This site on a UrcA family protein from Alphaproteobacteria poses a problem of mixed chemistry. Its strands and loops set acidic side chains beside small hydroxyl and nonpolar ones, so a binder must accommodate charge while fitting against a surface with few bulky handles. The structures and binding effects described here, however reasonable, were computed and not measured.

Target sequence: MFRTLLASVAAVGFAGSAFAGTVFTAELESPVTKAEKIVAAKVLWNCEDTTCTAEMSRKTATVRTCKKVVKKIGKVSEFASASGALSAEELEVCNEAAK

Starting antibody Fv: VH: QVQLVQSGAEVKKPGSSVKVSCKASGGSLSKRSVSWVRQAPGQGLEWMGGIPQILGGTNYAQKFQGRVTITADESSAYMELSSLRSEDTAVYYCATSKSPGYFTRLEYWGQGTLVTVSS VL: DIQMTQSPSTLSASVGDRVTITCRASQNIYKSLAWYQQKPGKAPNLLIYKASNLQTGVPSRFSGSGSGTEFTLTISSLQPDDLATYYCQQLEQPSTFGQGTKVEVK

Co-folded model of the target and the binder:
């Protein structure tokens, strides 16, 4: 049985559809003062302490998506999914868009 | 509060493999990132790699790429190092973070596992 | 890889002294830096995360500052329990540690 950030993971093996979403994490440069929810890149990000997480319909972390996120949540030191994290050079470009 | 208990010391011959286990008690690893760090006698700390469980991927330091495999489940994490040589003699630590990324601060540490590689 | 250089490698100080340890990164790591304390025969202990945030349970005499490429760990009044080796760790890309700073009694 397999699967994933799916609440029970049961979904992936049966439907043949794309997963409900792929988990992304963003590591904040500074902690938030209290847990909050922020909309960025058309999805809801749950932010607590130094970490924001969301589920997105894409699988790969890209600079383009990262820029949309940092415009709302500020600079990040990691932006990642199961496919990997942005490189230091990619993060530098992403953070240029930060609010 | 999670506690990490590692498997016991091992003596290995060059060319063999070792698999060190790290069992969580008092909590689950399923929403945590787990990292492995080693320390050769008298030397500093060296990050080997990590597995952020909610992401499902792994990242390895380039030095160990191709020789290290890190896996984990809800209660345990494992690090396997192959093609051992004398320079791999070290204490191996597992450590966890509530932060779920690949490159995280290490909040809770296991007690360490001495692996000695000698002929 | 991002290189982390600590200075000094060793320092001697008396109980009550203000101690400052410096960590320099070979490129910008923003605030993605943690500090650890390690006593002989023990696993490291997290002291500071994100350059300046004190980990729960760590005495307030420990503080961290810096961003970019220059970071400091300060112990405002050294206690006997603080004699240890201190490591910085960068968290921007495949993580690396500094070489360590051993704090000894003068």
């Amino acid at each position: 049985m397999f699967r994933t950030l799916l609440a029970s993971v049961a979904a992936v093996g049966f439907a043949g559809s794309a997963f409900a979403g792929t988990v992304f994490t963003a590591e904040l440069e500074s902690p938030v003062t209290k847990a909050e929810k922020i909309v960025a890149a058309k999805v809801l990000w749950n932010c607590e302490d130094t970490t924001c997480t969301a589920e997105m319909s894409r699988k790969t972390a890209t600079v383009r998506t990262c820029k949309k996120v940092v415009k709302k949540i500020g600079k990040v030191s990691e932006f990642a999914s199961a496919s990997g994290a942005l490189s230091a050079e990619e993060l530098e470009v992403c953070n240029e868009a930060a609010k | 509060q999670v506690q990490l208990v590692q498997s016991g010391a091992e003596v290995k011959k060059p060319g063999s493999s070792v698999k060190v286990s790290c069992k969580a008690s008092g909590g689950s690893l399923s929403k945590r990132s787990v990292s492995w760090v080693r320390q050769a006698p008298g030397q500093g700390l060296e990050w080997m790699g990590g597995i952020p469980q909610i992401l499902g991927g792994t990242n390895y330091a380039q030095k160990f790429q191709g020789r290290v495999t890190i896996t984990a489940d809800e209660s345990s994490a494992y690090m396997e190092l192959s093609s051992l040589r004398s320079e791999d003699t070290a204490v191996y630590y597992c450590a966890t973070s509530k932060s779920p990324g690949y490159f995280t601060r290490l909040e809770y540490w296991g007690q360490g596992t001495l692996v000695t590689v000698s002929s | 890889d991002i290189q982390m250089t600590q200075s000094p490698s060793t320092l001697s100080a008396s109980v009550g002294d203000r101690v400052t340890i410096t960590c320099r990164a070979s490129q910008n790591i923003y605030k993605s830096l943690a500090w650890y304390q390690q006593k002989p025969g023990k696993a490291p202990n997290l002291l500071i995360y994100k350059a300046s945030n004190l980990q729960t349970g760590v005495p307030s005499r420990f503080s961290g500052s810096g961003s970019g490429t220059e970071f400091t760990l300060t112990i405002s009044s050294l206690q006997p329990d603080d004699l240890a080796t201190y490591y910085c760790q960068q968290l921007e890309q495949p993580s690396t540690f500094g070489q360590g700073t051993k704090v000894e009694v003068k």

Binder residues are marked HC (heavy chain) or LC (light chain), and unmarked residues are the target's. Numbering is sequential along each chain.

At the start, HC L55 in CDR-H2 rested on V23, F24, T25, A80 and S81. In CDR-H3, HC S99 hydrogen-bonded to E27 and T51, HC Y102 and HC F103 met E78, and HC R105 formed salt bridges with E27 and D49. The light chain lay against E29, S77 and A88.

## Step 1: HC position 57

HC G57Q left predicted binding essentially unchanged and was not kept. The CDR-H2 glycine had only grazed A82, whereas glutamine packed against it. HC L55 lost its contact with F24, which may have offset the gain.

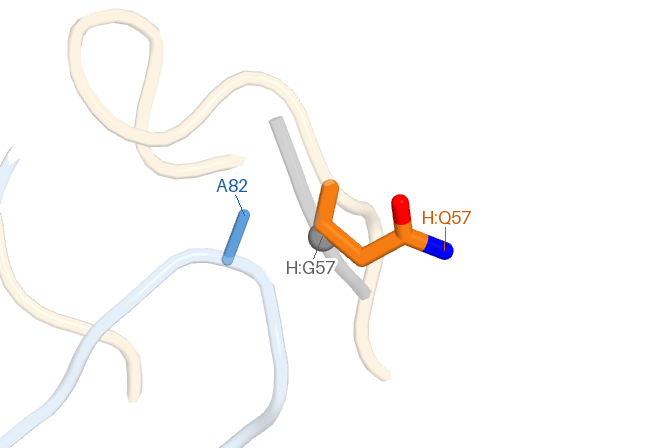
HC G57Q beside A82, with the old side chain gray, the new one orange and target residues blue. These views use one predicted model apiece and draw its polar contacts as dashes; the description keeps to bonds found in a majority of the models.

## Step 2: HC position 103

HC F103R was predicted to be tolerated, without displacing the working design. Arginine kept this CDR-H3 position's backbone hydrogen bond to E78, replaced ring packing there with a salt bridge, and bonded to the L86 backbone. The binder shifted, gaining light-chain contacts around A88 but losing both HC R105 salt bridges. Charge pairing seemed to move rather than accumulate.

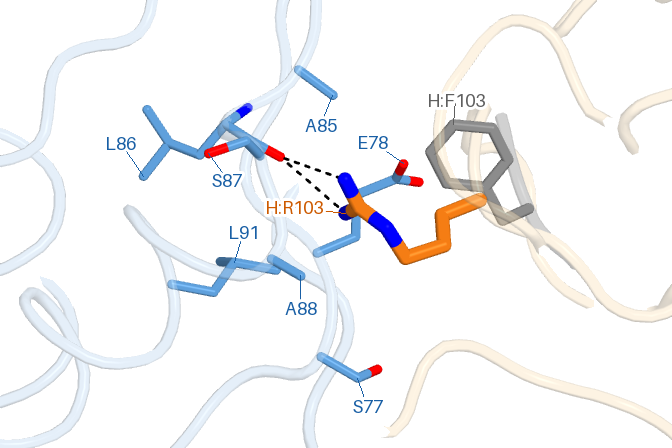
HC F103R with E78, L86 and nearby target residues.

## Step 3: LC position 30

LC Y30W scored level with the working design and was set aside. Tyrosine in CDR-L1 had lain against E29, while the larger indole lay against target E92, apparently an even exchange.

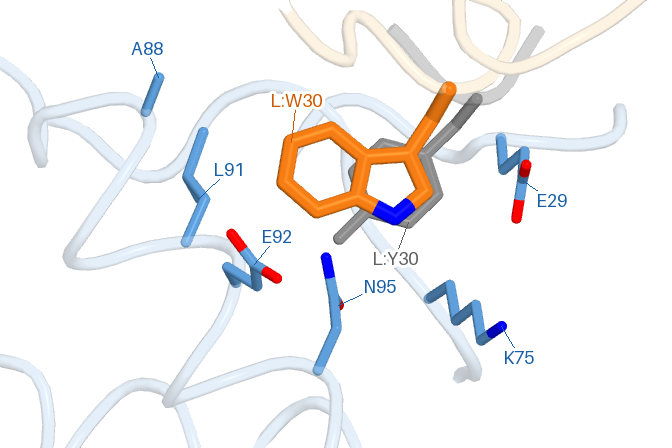
LC Y30W with target E29, E92 and their surroundings.

## Step 4: HC position 99

HC S99K was strongly disfavored by the calculation. The CDR-H3 serine had hydrogen-bonded to E27 and T51, and the variant could not be placed reliably on the target. Although lysine complements nearby acids in charge, it was probably too long for a spot served by a short hydroxyl.

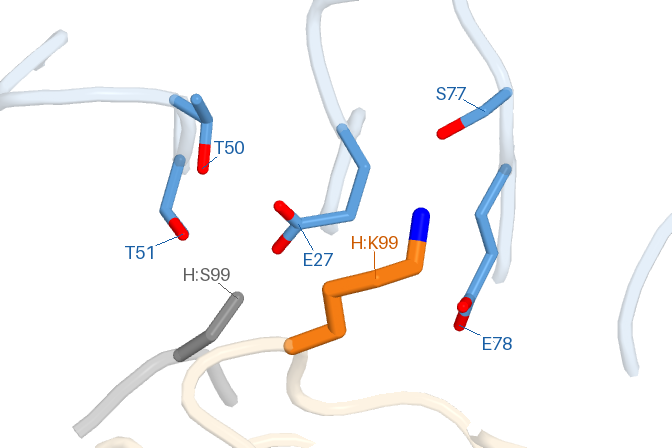
HC S99K near E27, T51 and E78.

## Step 5: LC position 32

LC S32A was predicted to be advantageous and entered the working design. The CDR-L1 serine's hydrogen bond to S77 gave way to a glancing contact. LC Q93 gained packing on S87, while HC R105 and LC K50 lost their interactions with E27. These changes do not readily explain the gain.

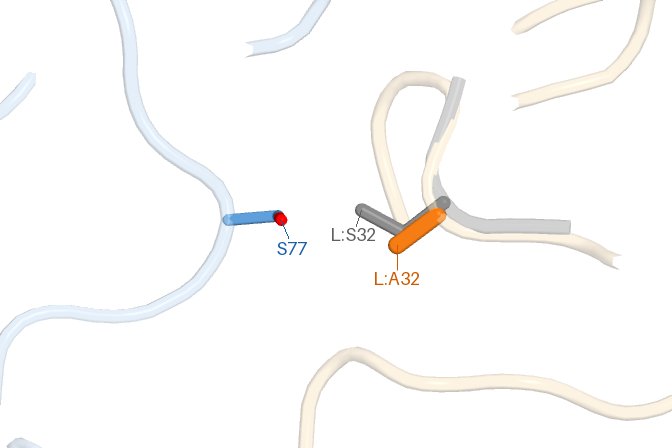
LC S32A beside S77.

## Step 6: HC position 56

HC G56F scored far below the working design. This CDR-H2 glycine had just brushed A82, and phenylalanine left no dependable model of the complex. The loop may have lacked room for a ring or needed glycine's backbone freedom.

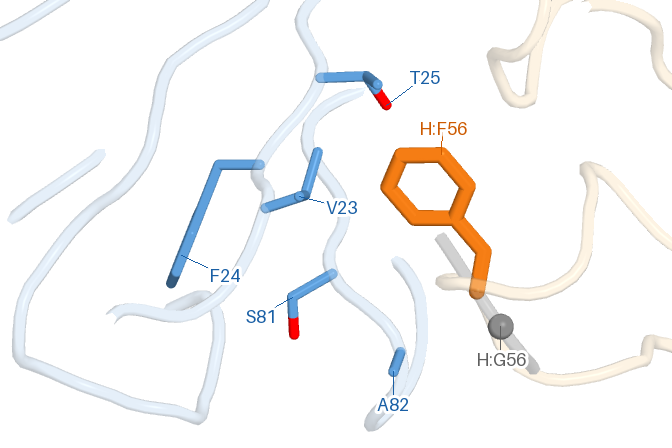
HC G56F laid onto the earlier pose, near V23, F24, T25, S81 and A82.

## Step 7: HC position 102

HC Y102R was predicted to be severely damaging. The CDR-H3 tyrosine had covered E78, A80, S81 and G84, with hydrogen bonds from its backbone to E78 and to the backbones of S81 and A82. No convincing binding mode emerged with arginine. A flexible, charged chain presumably could not replace a flat ring over such small residues.

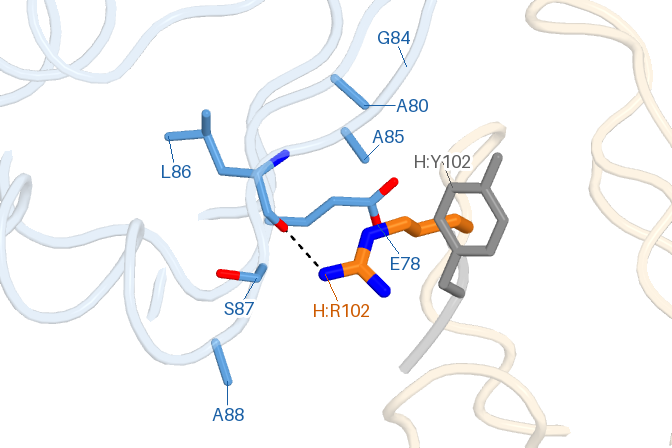
HC Y102R near E78, A80 and G84.

## Step 8: HC position 105

HC R105Y was a much poorer predicted binder. The CDR-H3 arginine had paired with D49 and hydrogen-bonded to T50, while the tyrosine variant's placement was uncertain. Losing positive charge beside an acidic loop was a likely cause.

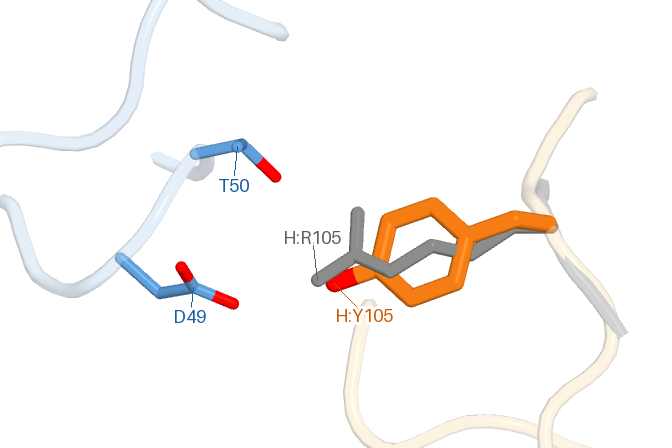
HC R105Y laid onto the earlier pose, beside D49 and T50.

## Step 9: LC position 92

LC E92D was favored by the calculation and joined LC S32A in the working design. The CDR-L3 glutamate had rested on S77 and L91, whereas the shorter aspartate packed on A88 and hydrogen-bonded to its backbone. The binder moved, bringing HC I54 onto T25 and T53 and HC L55 onto A80, while HC Y102 and HC F103 lost their backbone bonds to E78. With charge unchanged, the benefit plausibly came from fit.

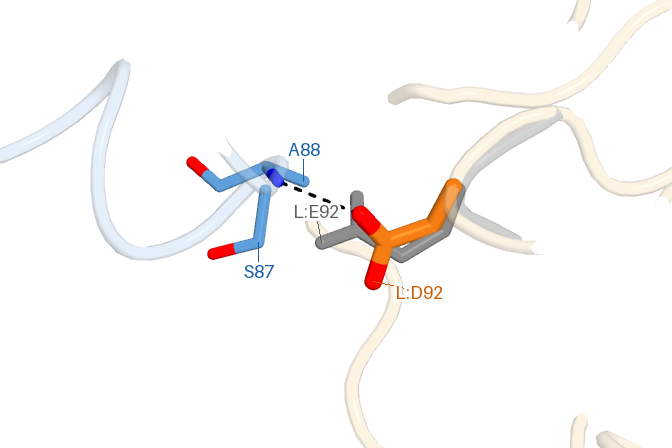
LC E92D near S87 and A88, with the old binder laid onto the new pose.

## Step 10: HC position 57

HC G57A scored above the working design and was carried forward. Glycine had no lasting target contact by then, and the added methyl group packed on A82. The pose shifted again, and HC S99 lost a hydrogen bond to E78. Glutamine had also reached A82 without benefit, so compactness may have mattered, although the two were tried in different backgrounds.

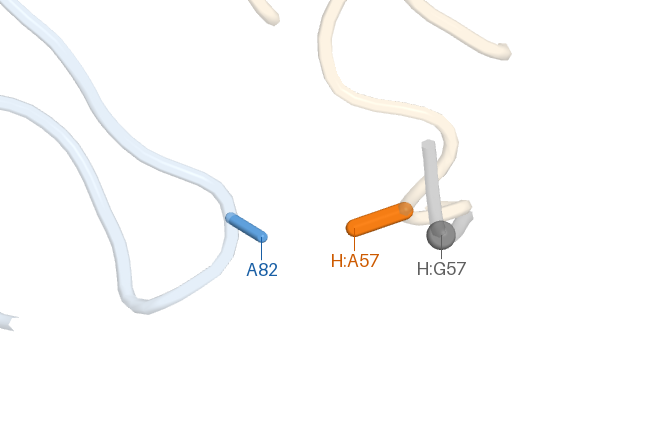
HC G57A beside A82.

## Step 11: LC position 50

LC K50Y was heavily disfavored by the calculation. Tyrosine packed on S77 just as the CDR-L2 lysine had, but the binder shifted, separating HC L55 from F24 and HC A57 from A82. Lysine's charge may have mattered near E27 and E29, even without a salt bridge in this pose.

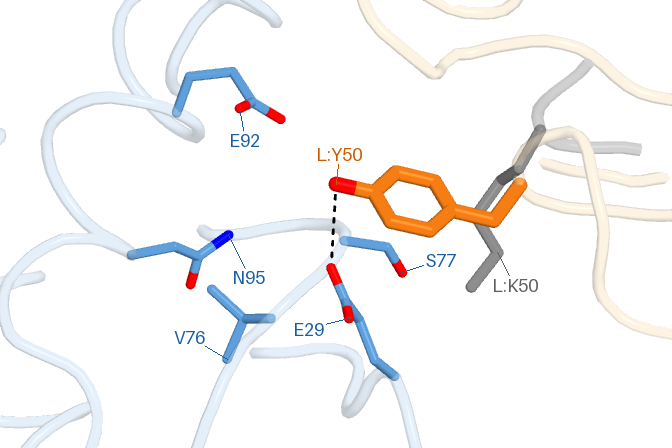
LC K50Y with S77, E29 and nearby target residues.

## Step 12: HC position 105

HC R105I fell far below the working design in predicted binding. Arginine had by now paired with E27, while isoleucine made no consistent target contact, and LC K50 came away from S77. Together with the tyrosine result, this suggested a need for a long, positive side chain.

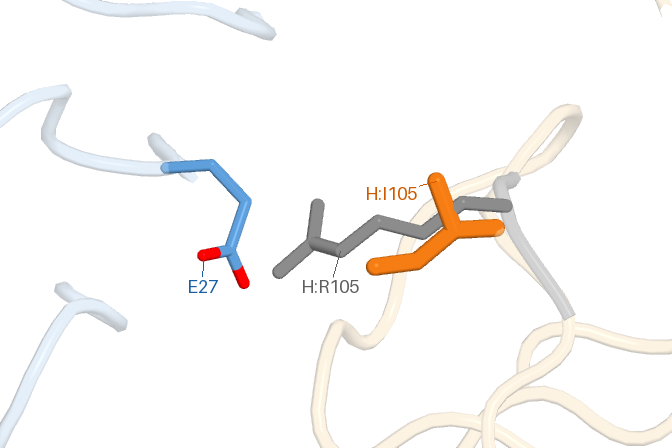
HC R105I beside E27.

## Step 13: LC position 30

LC Y30F made no appreciable difference to the prediction, and tyrosine stayed. Both rings packed on target A88, E89 and E92, so the hydroxyl appeared dispensable in this pose.

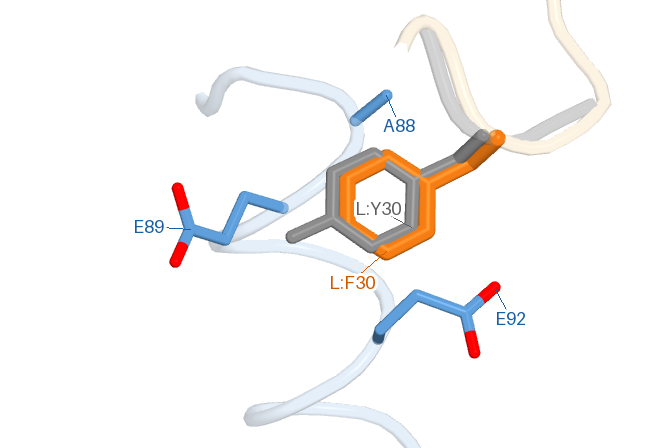
LC Y30F with target A88, E89 and E92.

## Step 14: HC position 102

HC Y102S was predicted to be very damaging. Tyrosine had covered A80, G84 and A85 and bonded to the S81 and A82 backbones. Serine instead touched and hydrogen-bonded to E78, and in the shifted complex both HC S99 and HC R105 lost E27. As with arginine, the missing ring was the likely problem.

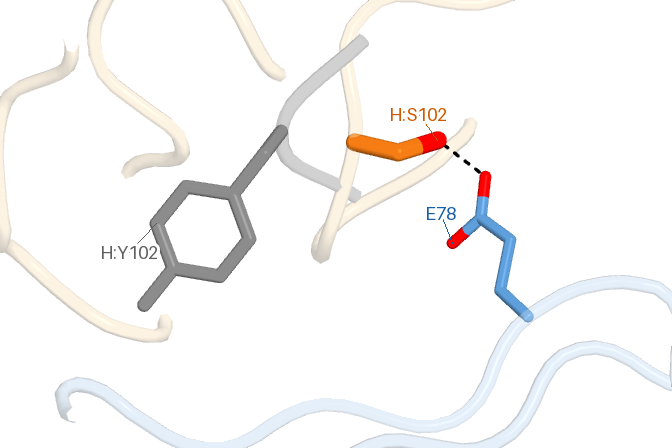
HC Y102S beside E78, with the old binder laid onto the new pose.

## Step 15: LC position 50

LC K50T was a far poorer predicted binder. Threonine contacted E29 in place of S77. As the binder moved, HC I54 traded T25 and T53 for V23, and HC L55 lost F24. New CDR-H3 hydrogen bonds to T51 and E78 did not compensate. Both a large and a small neutral replacement had now fared badly, pointing to lysine's charge or flexible reach.

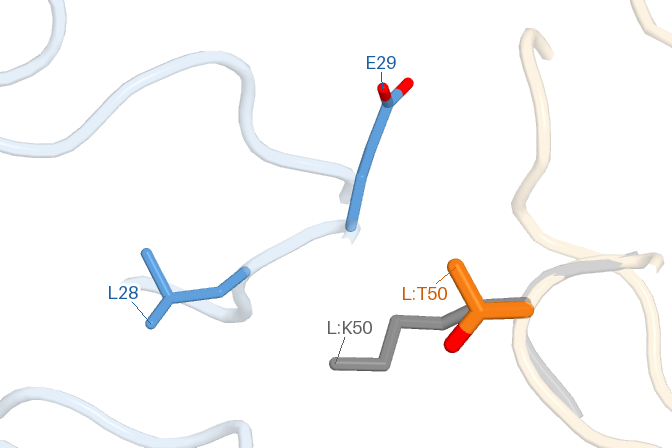
LC K50T near L28 and E29, with the old binder laid onto the new pose.

## Step 16: HC position 102, LC positions 29 and 92

HC Y102F + LC I29V + LC D92H was favored by the calculation and became the working design. Phenylalanine gave up tyrosine's bonds to the S81 and A82 backbones, but packed on E78, A80 and G84 and bonded to E78 through its own backbone. In CDR-L1, LC I29 had skimmed A88, while valine made no sustained contact. Histidine left aspartate's place at A88 to pack on S77 and L91 and bond to the S77 backbone.

The pose shifted, returning HC F103 to E78 and moving HC I54 from T25 and T53 to V23. Keeping a ring while removing an acid near an acidic surface made chemical sense, but no single mutation could be credited.

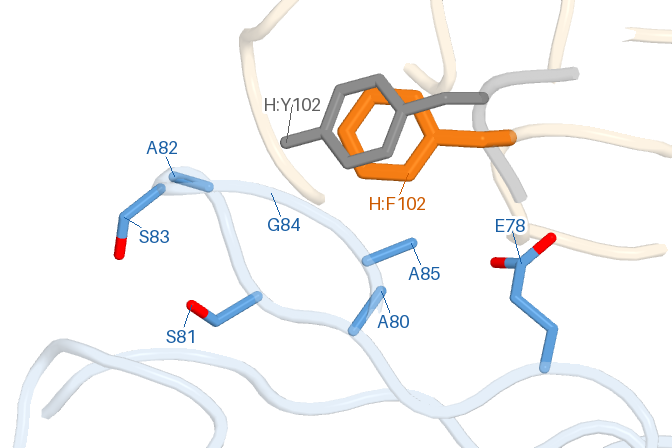
HC Y102F with E78, A80, G84 and neighboring target residues.

## The resulting design

Step 16 gave the best design overall, a far better predicted binder than the start, with a confidently modelled interface. Its net mutations were HC G57A + HC Y102F + LC I29V + LC S32A + LC E92H.

Final sequences: VH: QVQLVQSGAEVKKPGSSVKVSCKASGGSLSKRSVSWVRQAPGQGLEWMGGIPQILGATNYAQKFQGRVTITADESSAYMELSSLRSEDTAVYYCATSKSPGFFTRLEYWGQGTLVTVSS VL: DIQMTQSPSTLSASVGDRVTITCRASQNVYKALAWYQQKPGKAPNLLIYKASNLQTGVPSRFSGSGSGTEFTLTISSLQPDDLATYYCQQLHQPSTFGQGTKVEVK

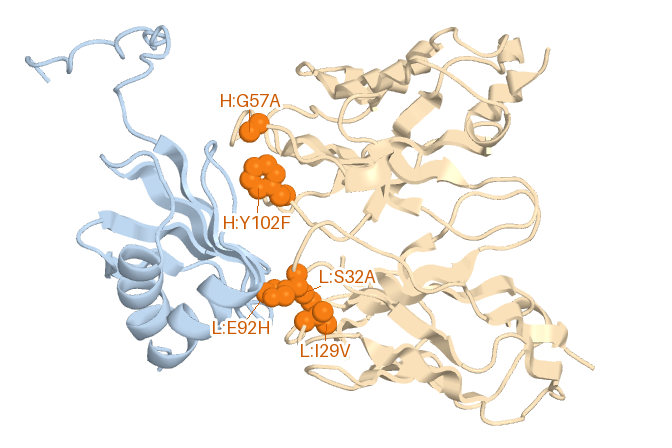
The final complex, with the target pale blue, the binder pale orange and side chains that differ from the start as orange spheres.

## What the target wants

The predictions favored an interface centered on CDR-H3, with a short hydroxyl at HC 99 for E27 and T51, an aromatic ring at HC 102 over A80 and G84, and arginine at HC 105 toward D49 or E27. They also favored lysine at LC 50, which in the final model paired with E27 and bonded to S77.

Around that core, HC I54 and HC L55 supplied nonpolar packing near V23, and the calculation preferred glycine at HC 56 and alanine at HC 57 and LC 32. At LC 92, aspartate scored above glutamate, while histidine was tested only in combination. LC 30 accepted each aromatic ring tried, and HC 103 tolerated arginine.

The changes to avoid, on these predictions, were bulk at HC 56 or HC 99, loss of the ring at HC 102, and neutral replacements at HC 105 or LC 50. Positive charge was favored where it already sat, but adding it near the target's acids brought no predicted gain.